# Substitutions in a minibinder against a WXG100 protein

The target is a WXG100 family type VII secretion target from Pseudobutyrivibrio ruminis. The site is a long, mostly helical surface, with aromatic and aliphatic side chains flanked by polar ones. The binder has 64 residues in three helices.

Target sequence: MADIYGVSGDSSAMNTANVLTTGEDVCAYAKSLSTLLGDFDGVMTSLTSEQMSGYMSESAFNAYSNVKDSLEGYAQQINAVGLSIQSSANNMNAAAQQAGDNIYA

Starting binder: NPLLERVSELRGIIEEHLEHIPPIAEPVAEIDPELGDEVLTLVRESPSSLFEFLDILNDVARDQ

Folding the sequences together gives this model.
């Protein structure tokens, strides 16, 4: 809550929409990173087939597995940030809508 | 060397991805500077890890 509070809302509906879009873009980046990793994994599977020496192929694939685990972690962390931002925007929208409904309903 | 050709292909895939990333850290930083710094770090470290691995794989390919 305090982390999102820094947005000063002279027009809170417009600020809320910008916050929601930002969160969606962050989540979309996480998905694009996962797609990149999938493409990379496909090429690595081809490279580590019977065409490389067993020792060198195994060493290369083990190093890649560590990088893959790290990238999956980064993607999860980026996605979590994006979801947190979207959740904050949705709470701001709900509060603003409640106030508006009370005024002229 | 066919291995070097595949490593070059992988590097090109990463570079194309980087050229088309929209700037997400700046809008996040406008909401919360600490979150913006976190996103920037994560966005930079992701492809950096792949480039470091590609350099290792490239060295392996050259030794063949």
């Amino acid at each position: 809550m305090a982390d999102i509070y820094g947005v000063s809302g002279d027009s809170s509906a417009m600020n809320t929409a910008n916050v929601l879009t930002t969160g969606e873009d962050v989540c979309a980046y996480a998905k694009s990173l996962s797609t990149l990793l999938g493409d990379f994994d496909g090429v690595m599977t081809s490279l580590t087939s019977e065409q490389m020496s067993g020792y060198m192929s195994e060493s290369a694939f083990n190093a890649y597995s560590n990088v893959k685990d790290s990238l999956e972690g980064y993607a999860q962390q980026i996605n979590a940030v994006g979801l947190s931002i979207q959740s904050s925007a949705n709470n701001m929208n709900a509060a603003a809508q409640q106030a508006g409904d009370n005024i002229y309903a | 060397n066919p291995l070097l050709e595949r490593v070059s292909e992988l590097r090109g895939i990463i570079e194309e991805h980087l050229e088309h990333i929209p700037p997400i850290a700046e809008p996040v930083a406008e909401i919360d500077p600490e979150l913006g710094d976190e996103v920037l770090t994560l966005v930079r470290e992701s492809p950096s890890s792949l480039f470091e691995f590609l350099d290792i794989l490239n060295d392996v390919a050259r030794d063949q």

Every structure and outcome here comes from computer prediction, and none from the bench. Each step makes substitutions in the incumbent, the best design so far, and compares the variant with it.

## Step 1: R6S + D32S

With R6S + D32S, the binder is predicted to hold the target less firmly. Binder R6, in helix 1, hydrogen-bonds to target S46 and rests against target L47, while binder D32, in a loop, has no lasting contact. The variant has no reliable placement on the target. Serine probably lacks arginine's reach, though either substitution could be responsible. The starting design remains the incumbent.

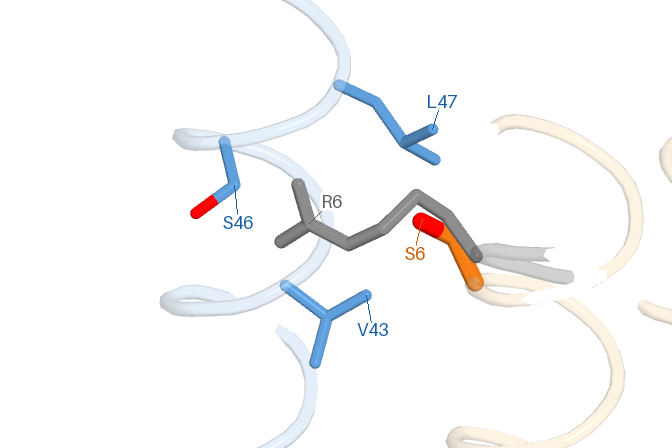
R6S beside target V43, S46 and L47, with the old side chain gray, the new one orange and target residues blue, as in all close-ups. Dashes in these pictures mark polar contacts in a single prediction; the text counts only contacts that most of the models share.

## Step 2: V28I

When it comes to V28I, predicted binding gets much worse. Binder V28, in helix 2, sits against target T22 and I85, and with isoleucine the complex becomes uncertain. Isoleucine keeps valine's branch near the backbone and adds a carbon, a combination that may fit poorly here. Valine stays.

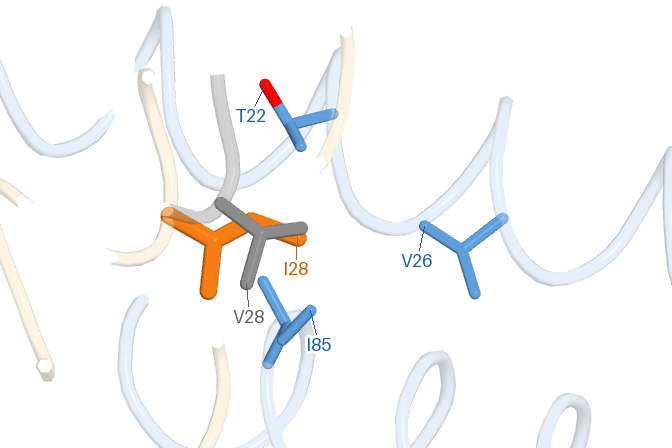
V28I with target T22, V26 and I85.

## Step 3: I14M + F53Y

Against the incumbent, I14M + F53Y is predicted to make a far poorer binder. Binder I14 in helix 1 and F53 in helix 3 both touch target F40, and F53 also meets target M44, A63 and Y64. No dependable arrangement emerges for the variant. Tyrosine may bury a hydroxyl without a partner, or flexible methionine may loosen the packing. Neither is kept.

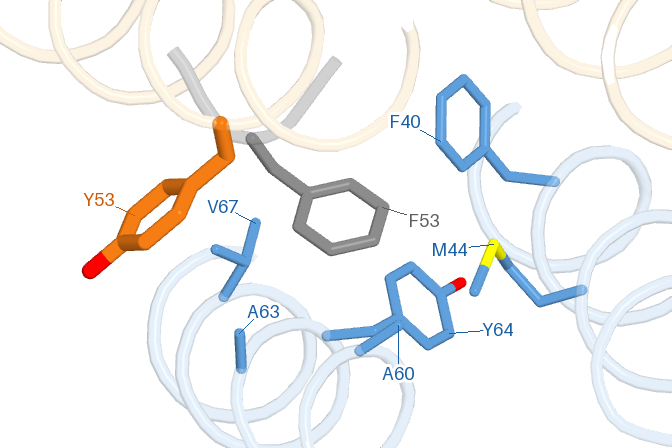
F53Y, overlaid on the earlier pose, among target F40, M44, A63 and Y64.

## Step 4: P27N + L35S

P27N + L35S is strongly affinity-reducing in the prediction. Binder P27, in helix 2, lies against target T22, and binder L35, in helix 3, grazes target V81. Both become polar, and the binder's position is no longer clear. Lost nonpolar surface or a disturbed fold could explain this. The pair is discarded.

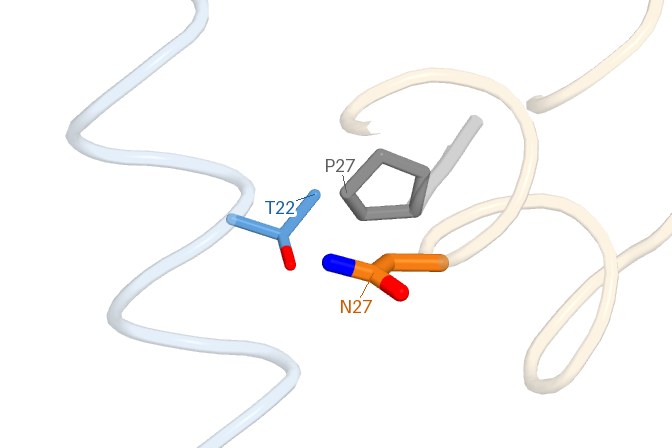
P27N next to target T22.

## Step 5: L10Q + E30K

Checked in silico, L10Q + E30K looks like a major downgrade. Binder L10, in helix 1, nestles against target F40 and V43, whereas binder E30, in helix 2, makes no regular contact. The variant cannot be placed with confidence. An amide on a hydrophobic patch is the likelier culprit, but the charge reversal is not tested separately. The incumbent stands.

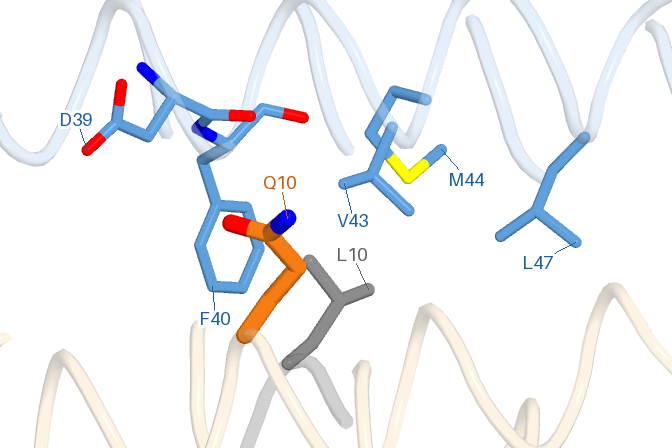
L10Q, overlaid on the earlier pose, near target F40, V43 and M44.

## Step 6: S49L

With S49L, the binder is expected to grip the target more firmly. Binder S49, in helix 3, only brushes target V67 and Y74, while leucine settles against Y74. Elsewhere, binder L57 gains target M56 and binder L3 loses target M52. Leucine plausibly helps by covering the aromatic ring, and it also favors a helix more than serine does. This variant becomes the incumbent.

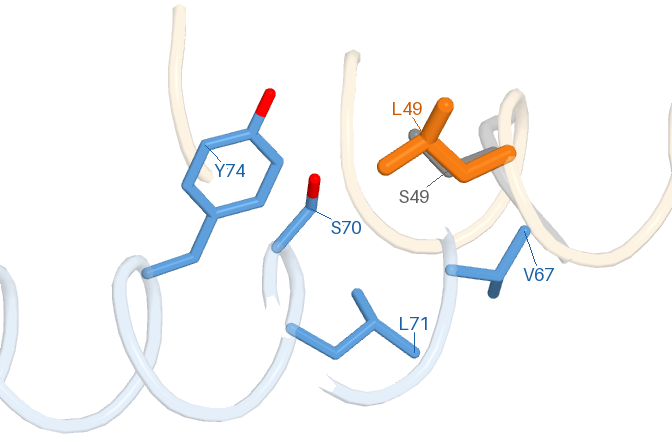
S49L with target V67, S70, L71 and Y74.

## Step 7: V28L + L42V

For V28L + L42V, predicted binding gets better. Binder L28 keeps valine's partners, target T22 and I85. In helix 3, the smaller V42 retains target Y74 and I78 but releases Q77, which now touches and hydrogen-bonds to binder E38. Binder V39 shifts from target V81 to I78, while binder P27 loosens from target T22 and binder L49 from target Y74.

Leucine branches farther from the backbone than isoleucine, which may explain why position 28 accepts it here. The gain belongs to the pair, however, and both substitutions are carried forward.

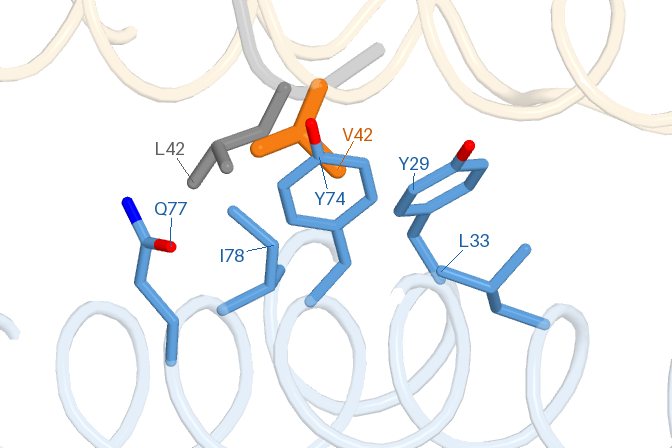
L42V with target Y74, Q77 and I78.

## Step 8: P27K

P27K is predicted to leave a much poorer binder than the incumbent. Binder P27 now only skims target T22, yet lysine leaves the binding mode unresolved. So slight a contact hardly explains the loss. Proline may instead help shape helix 2, which would also fit step 4. It is retained.

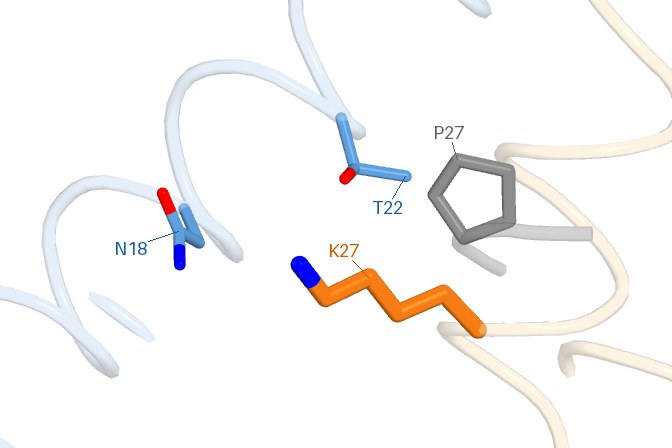
P27K near target N18 and T22.

## Step 9: H17R

The modelled effect of H17R is sharply affinity-reducing. Binder H17, in helix 1, fits against target Y29, S32 and L36, and the arginine variant finds no convincing position. A compact ring probably suits this partly hydrophobic spot better than a long, charged chain. Histidine stays.

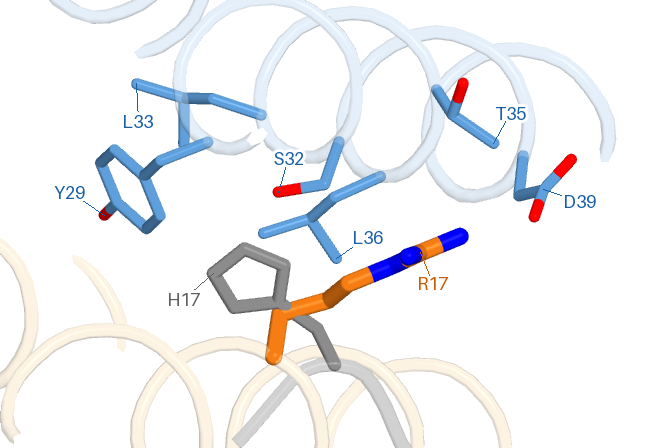
H17R, overlaid on the earlier pose, near target Y29, S32 and L36.

## Step 10: I21A

In silico, I21A looks like a wash. Binder position 21, in the loop after helix 1, touches target Y29 as either isoleucine or alanine. In the variant, binder H17 gains hydrogen bonds to target Y29 and S32, binder I13 reaches target L36, and binder I56 loses target A60. These adjustments may offset the smaller side chain. The incumbent keeps I21.

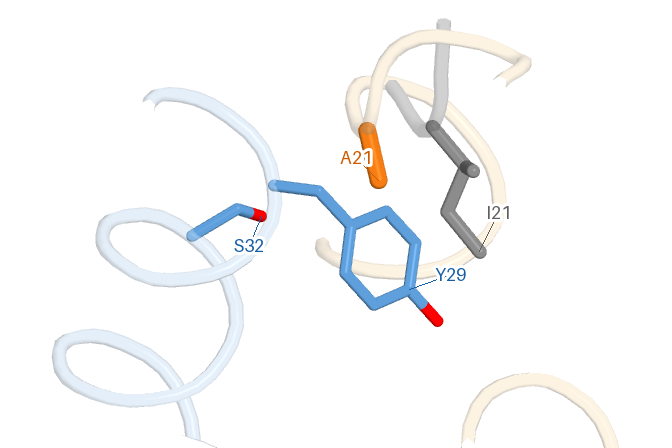
I21A beside target Y29 and S32.

## Step 11: L54K

With L54K, the binder is predicted to hold the target far less firmly. Binder L54, in helix 3, is part of the cluster around target F40, and with lysine there is no trustworthy complex. Burying a charge in that cluster is probably costly. Leucine remains.

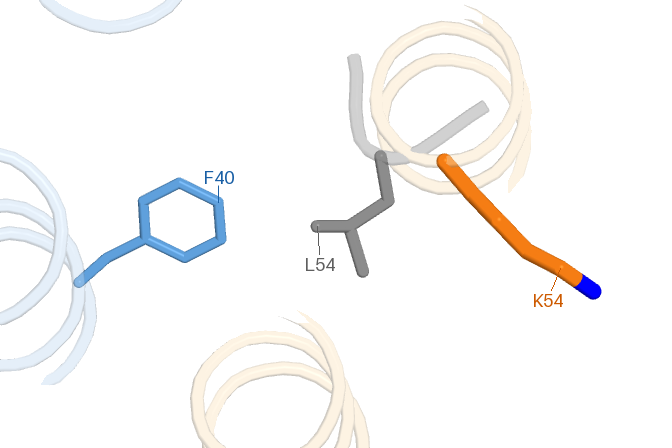
L54K, overlaid on the earlier pose, beside target F40.

## Step 12: P22T

When it comes to P22T, computed binding gets far worse. Binder P22 lies in the loop before helix 2 and has no stable target contact, yet the threonine variant lacks a settled position. Contacts do not explain this; proline may stiffen the turn that positions the helix. The substitution is dropped.

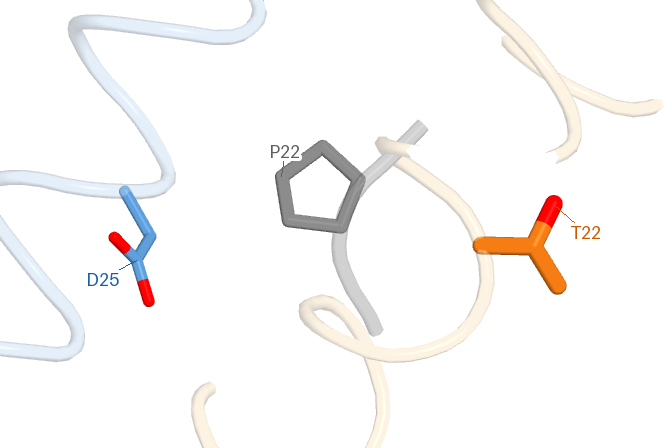
P22T, overlaid on the earlier pose, near target D25.

## Step 13: P27K + E45A

Against the incumbent, P27K + E45A is predicted to give a much weaker binder. Binder P27 lightly touches target T22, and binder E45, in helix 3, leans on target Y74. The variant's placement is again uncertain. P27K alone suffices for such a loss, so this says little about E45A. Neither is adopted.

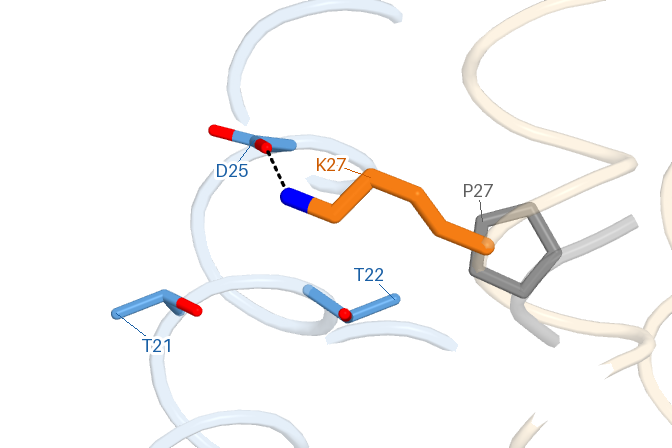
P27K with target T21, T22 and D25.

## Step 14: I24A + L28G

I24A + L28G is computed to be heavily affinity-reducing. In helix 2, binder I24 spans target D25, V26 and Y29, and binder L28 covers target T22 and I85. Trimming both leaves no credible binding mode. Lost hydrophobic bulk is a likely cause, and glycine may also weaken the helix. The incumbent is unchanged.

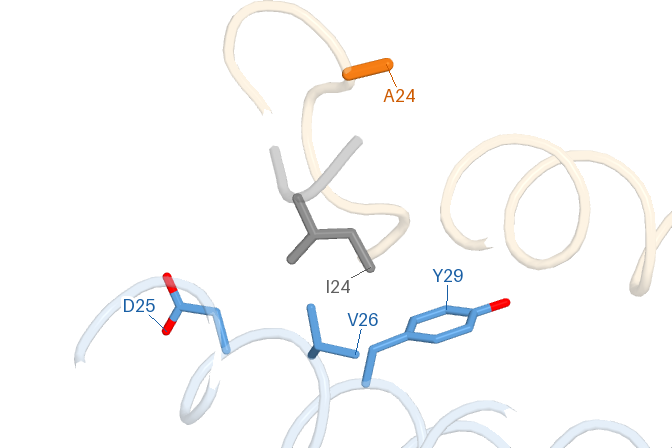
I24A, overlaid on the earlier pose, with target D25, V26 and Y29.

## Step 15: V60M + A61I

Checked in silico, V60M + A61I looks like an upgrade. Near the end of helix 3, binder V60 touches target Y55, whereas methionine lies against target S59 and A60. Binder A61 has no consistent partner, but isoleucine reaches target M52.

Binder L3 and R6 also gain target Q51, and binder Q64 gains target M56. In exchange, binder L3 loses target L47, binder L49 loses target V67, and binder R6 gives up a salt bridge to target E50. The larger nonpolar side chains seem to anchor this end better, although their shares cannot be separated. Both enter the incumbent.

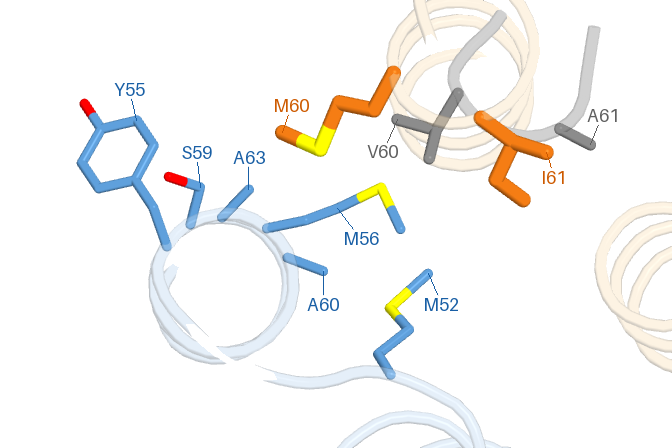
V60M + A61I with target M52, Y55, M56, S59 and A60.

## Step 16: I13K + E45A

With I13K + E45A, the binder is predicted to hold the target about as firmly. In helix 1, binder K13 keeps isoleucine's contact with target D39 and adds a salt bridge. Binder A45 gives up glutamate's packing and hydrogen bond with target Y74.

Helix 1 contacts also shift: binder L3, L10 and I14 gain target L47, D39 and L36 respectively, while binder R6 stops packing against target L47 and Q51, and binder E9 leaves target V43. Gains and losses may cancel, and the incumbent stays.

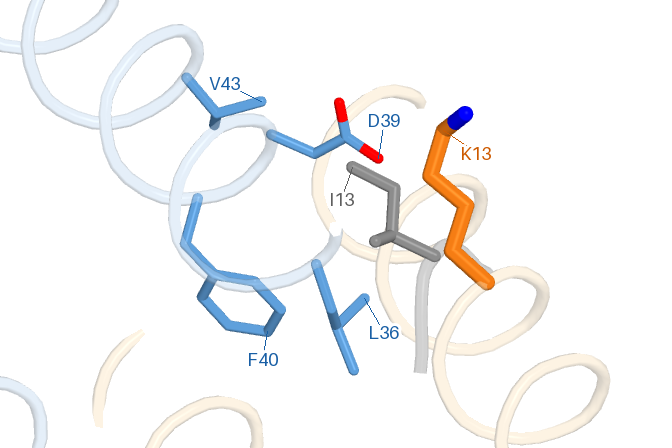
I13K with target L36, D39, F40 and V43.

## The resulting design

The best design comes from step 15 and carries V28L + L42V + S49L + V60M + A61I. It is predicted to bind far better than the start, with a confidently modelled interface.

Final binder: NPLLERVSELRGIIEEHLEHIPPIAEPLAEIDPELGDEVLTVVRESPSLLFEFLDILNDMIRDQ

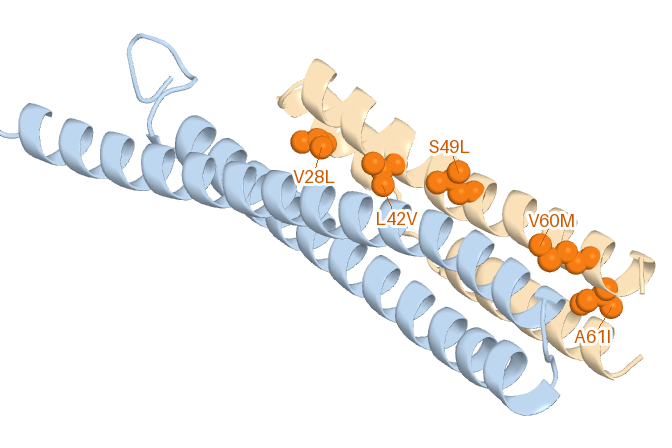
The whole final complex, with the target pale blue, the binder pale orange and side chains that differ from the start as orange spheres.

## What this target wants

The predictions favor a hydrophobic center, with binder L10, I14, L50, F53 and L54 surrounding target F40. Beside it, they favor compact H17 against target Y29, S32 and L36, and aliphatic side chains at binder 24 and 28 over target T22, V26, Y29 and I85.

Along helix 3, they favor leucine at 49, valine at 42 when paired with L28, and larger nonpolar residues at 60 and 61 facing target M52, S59 and A60. Polar side chains suit the margins, where binder R6 hydrogen-bonds to target S46 and Q51, and binder E38 to target Q77. Binder 21 tolerates alanine, and 13 and 45 tolerate lysine and alanine together, without predicted gain.

The predictions argue against lysine at binder 54, arginine at 17, isoleucine at 28, shrinking 24 and 28 together and, less directly, polar groups at 10 and 53. They also favor keeping binder P22 and P27, which appear to matter despite making little or no contact.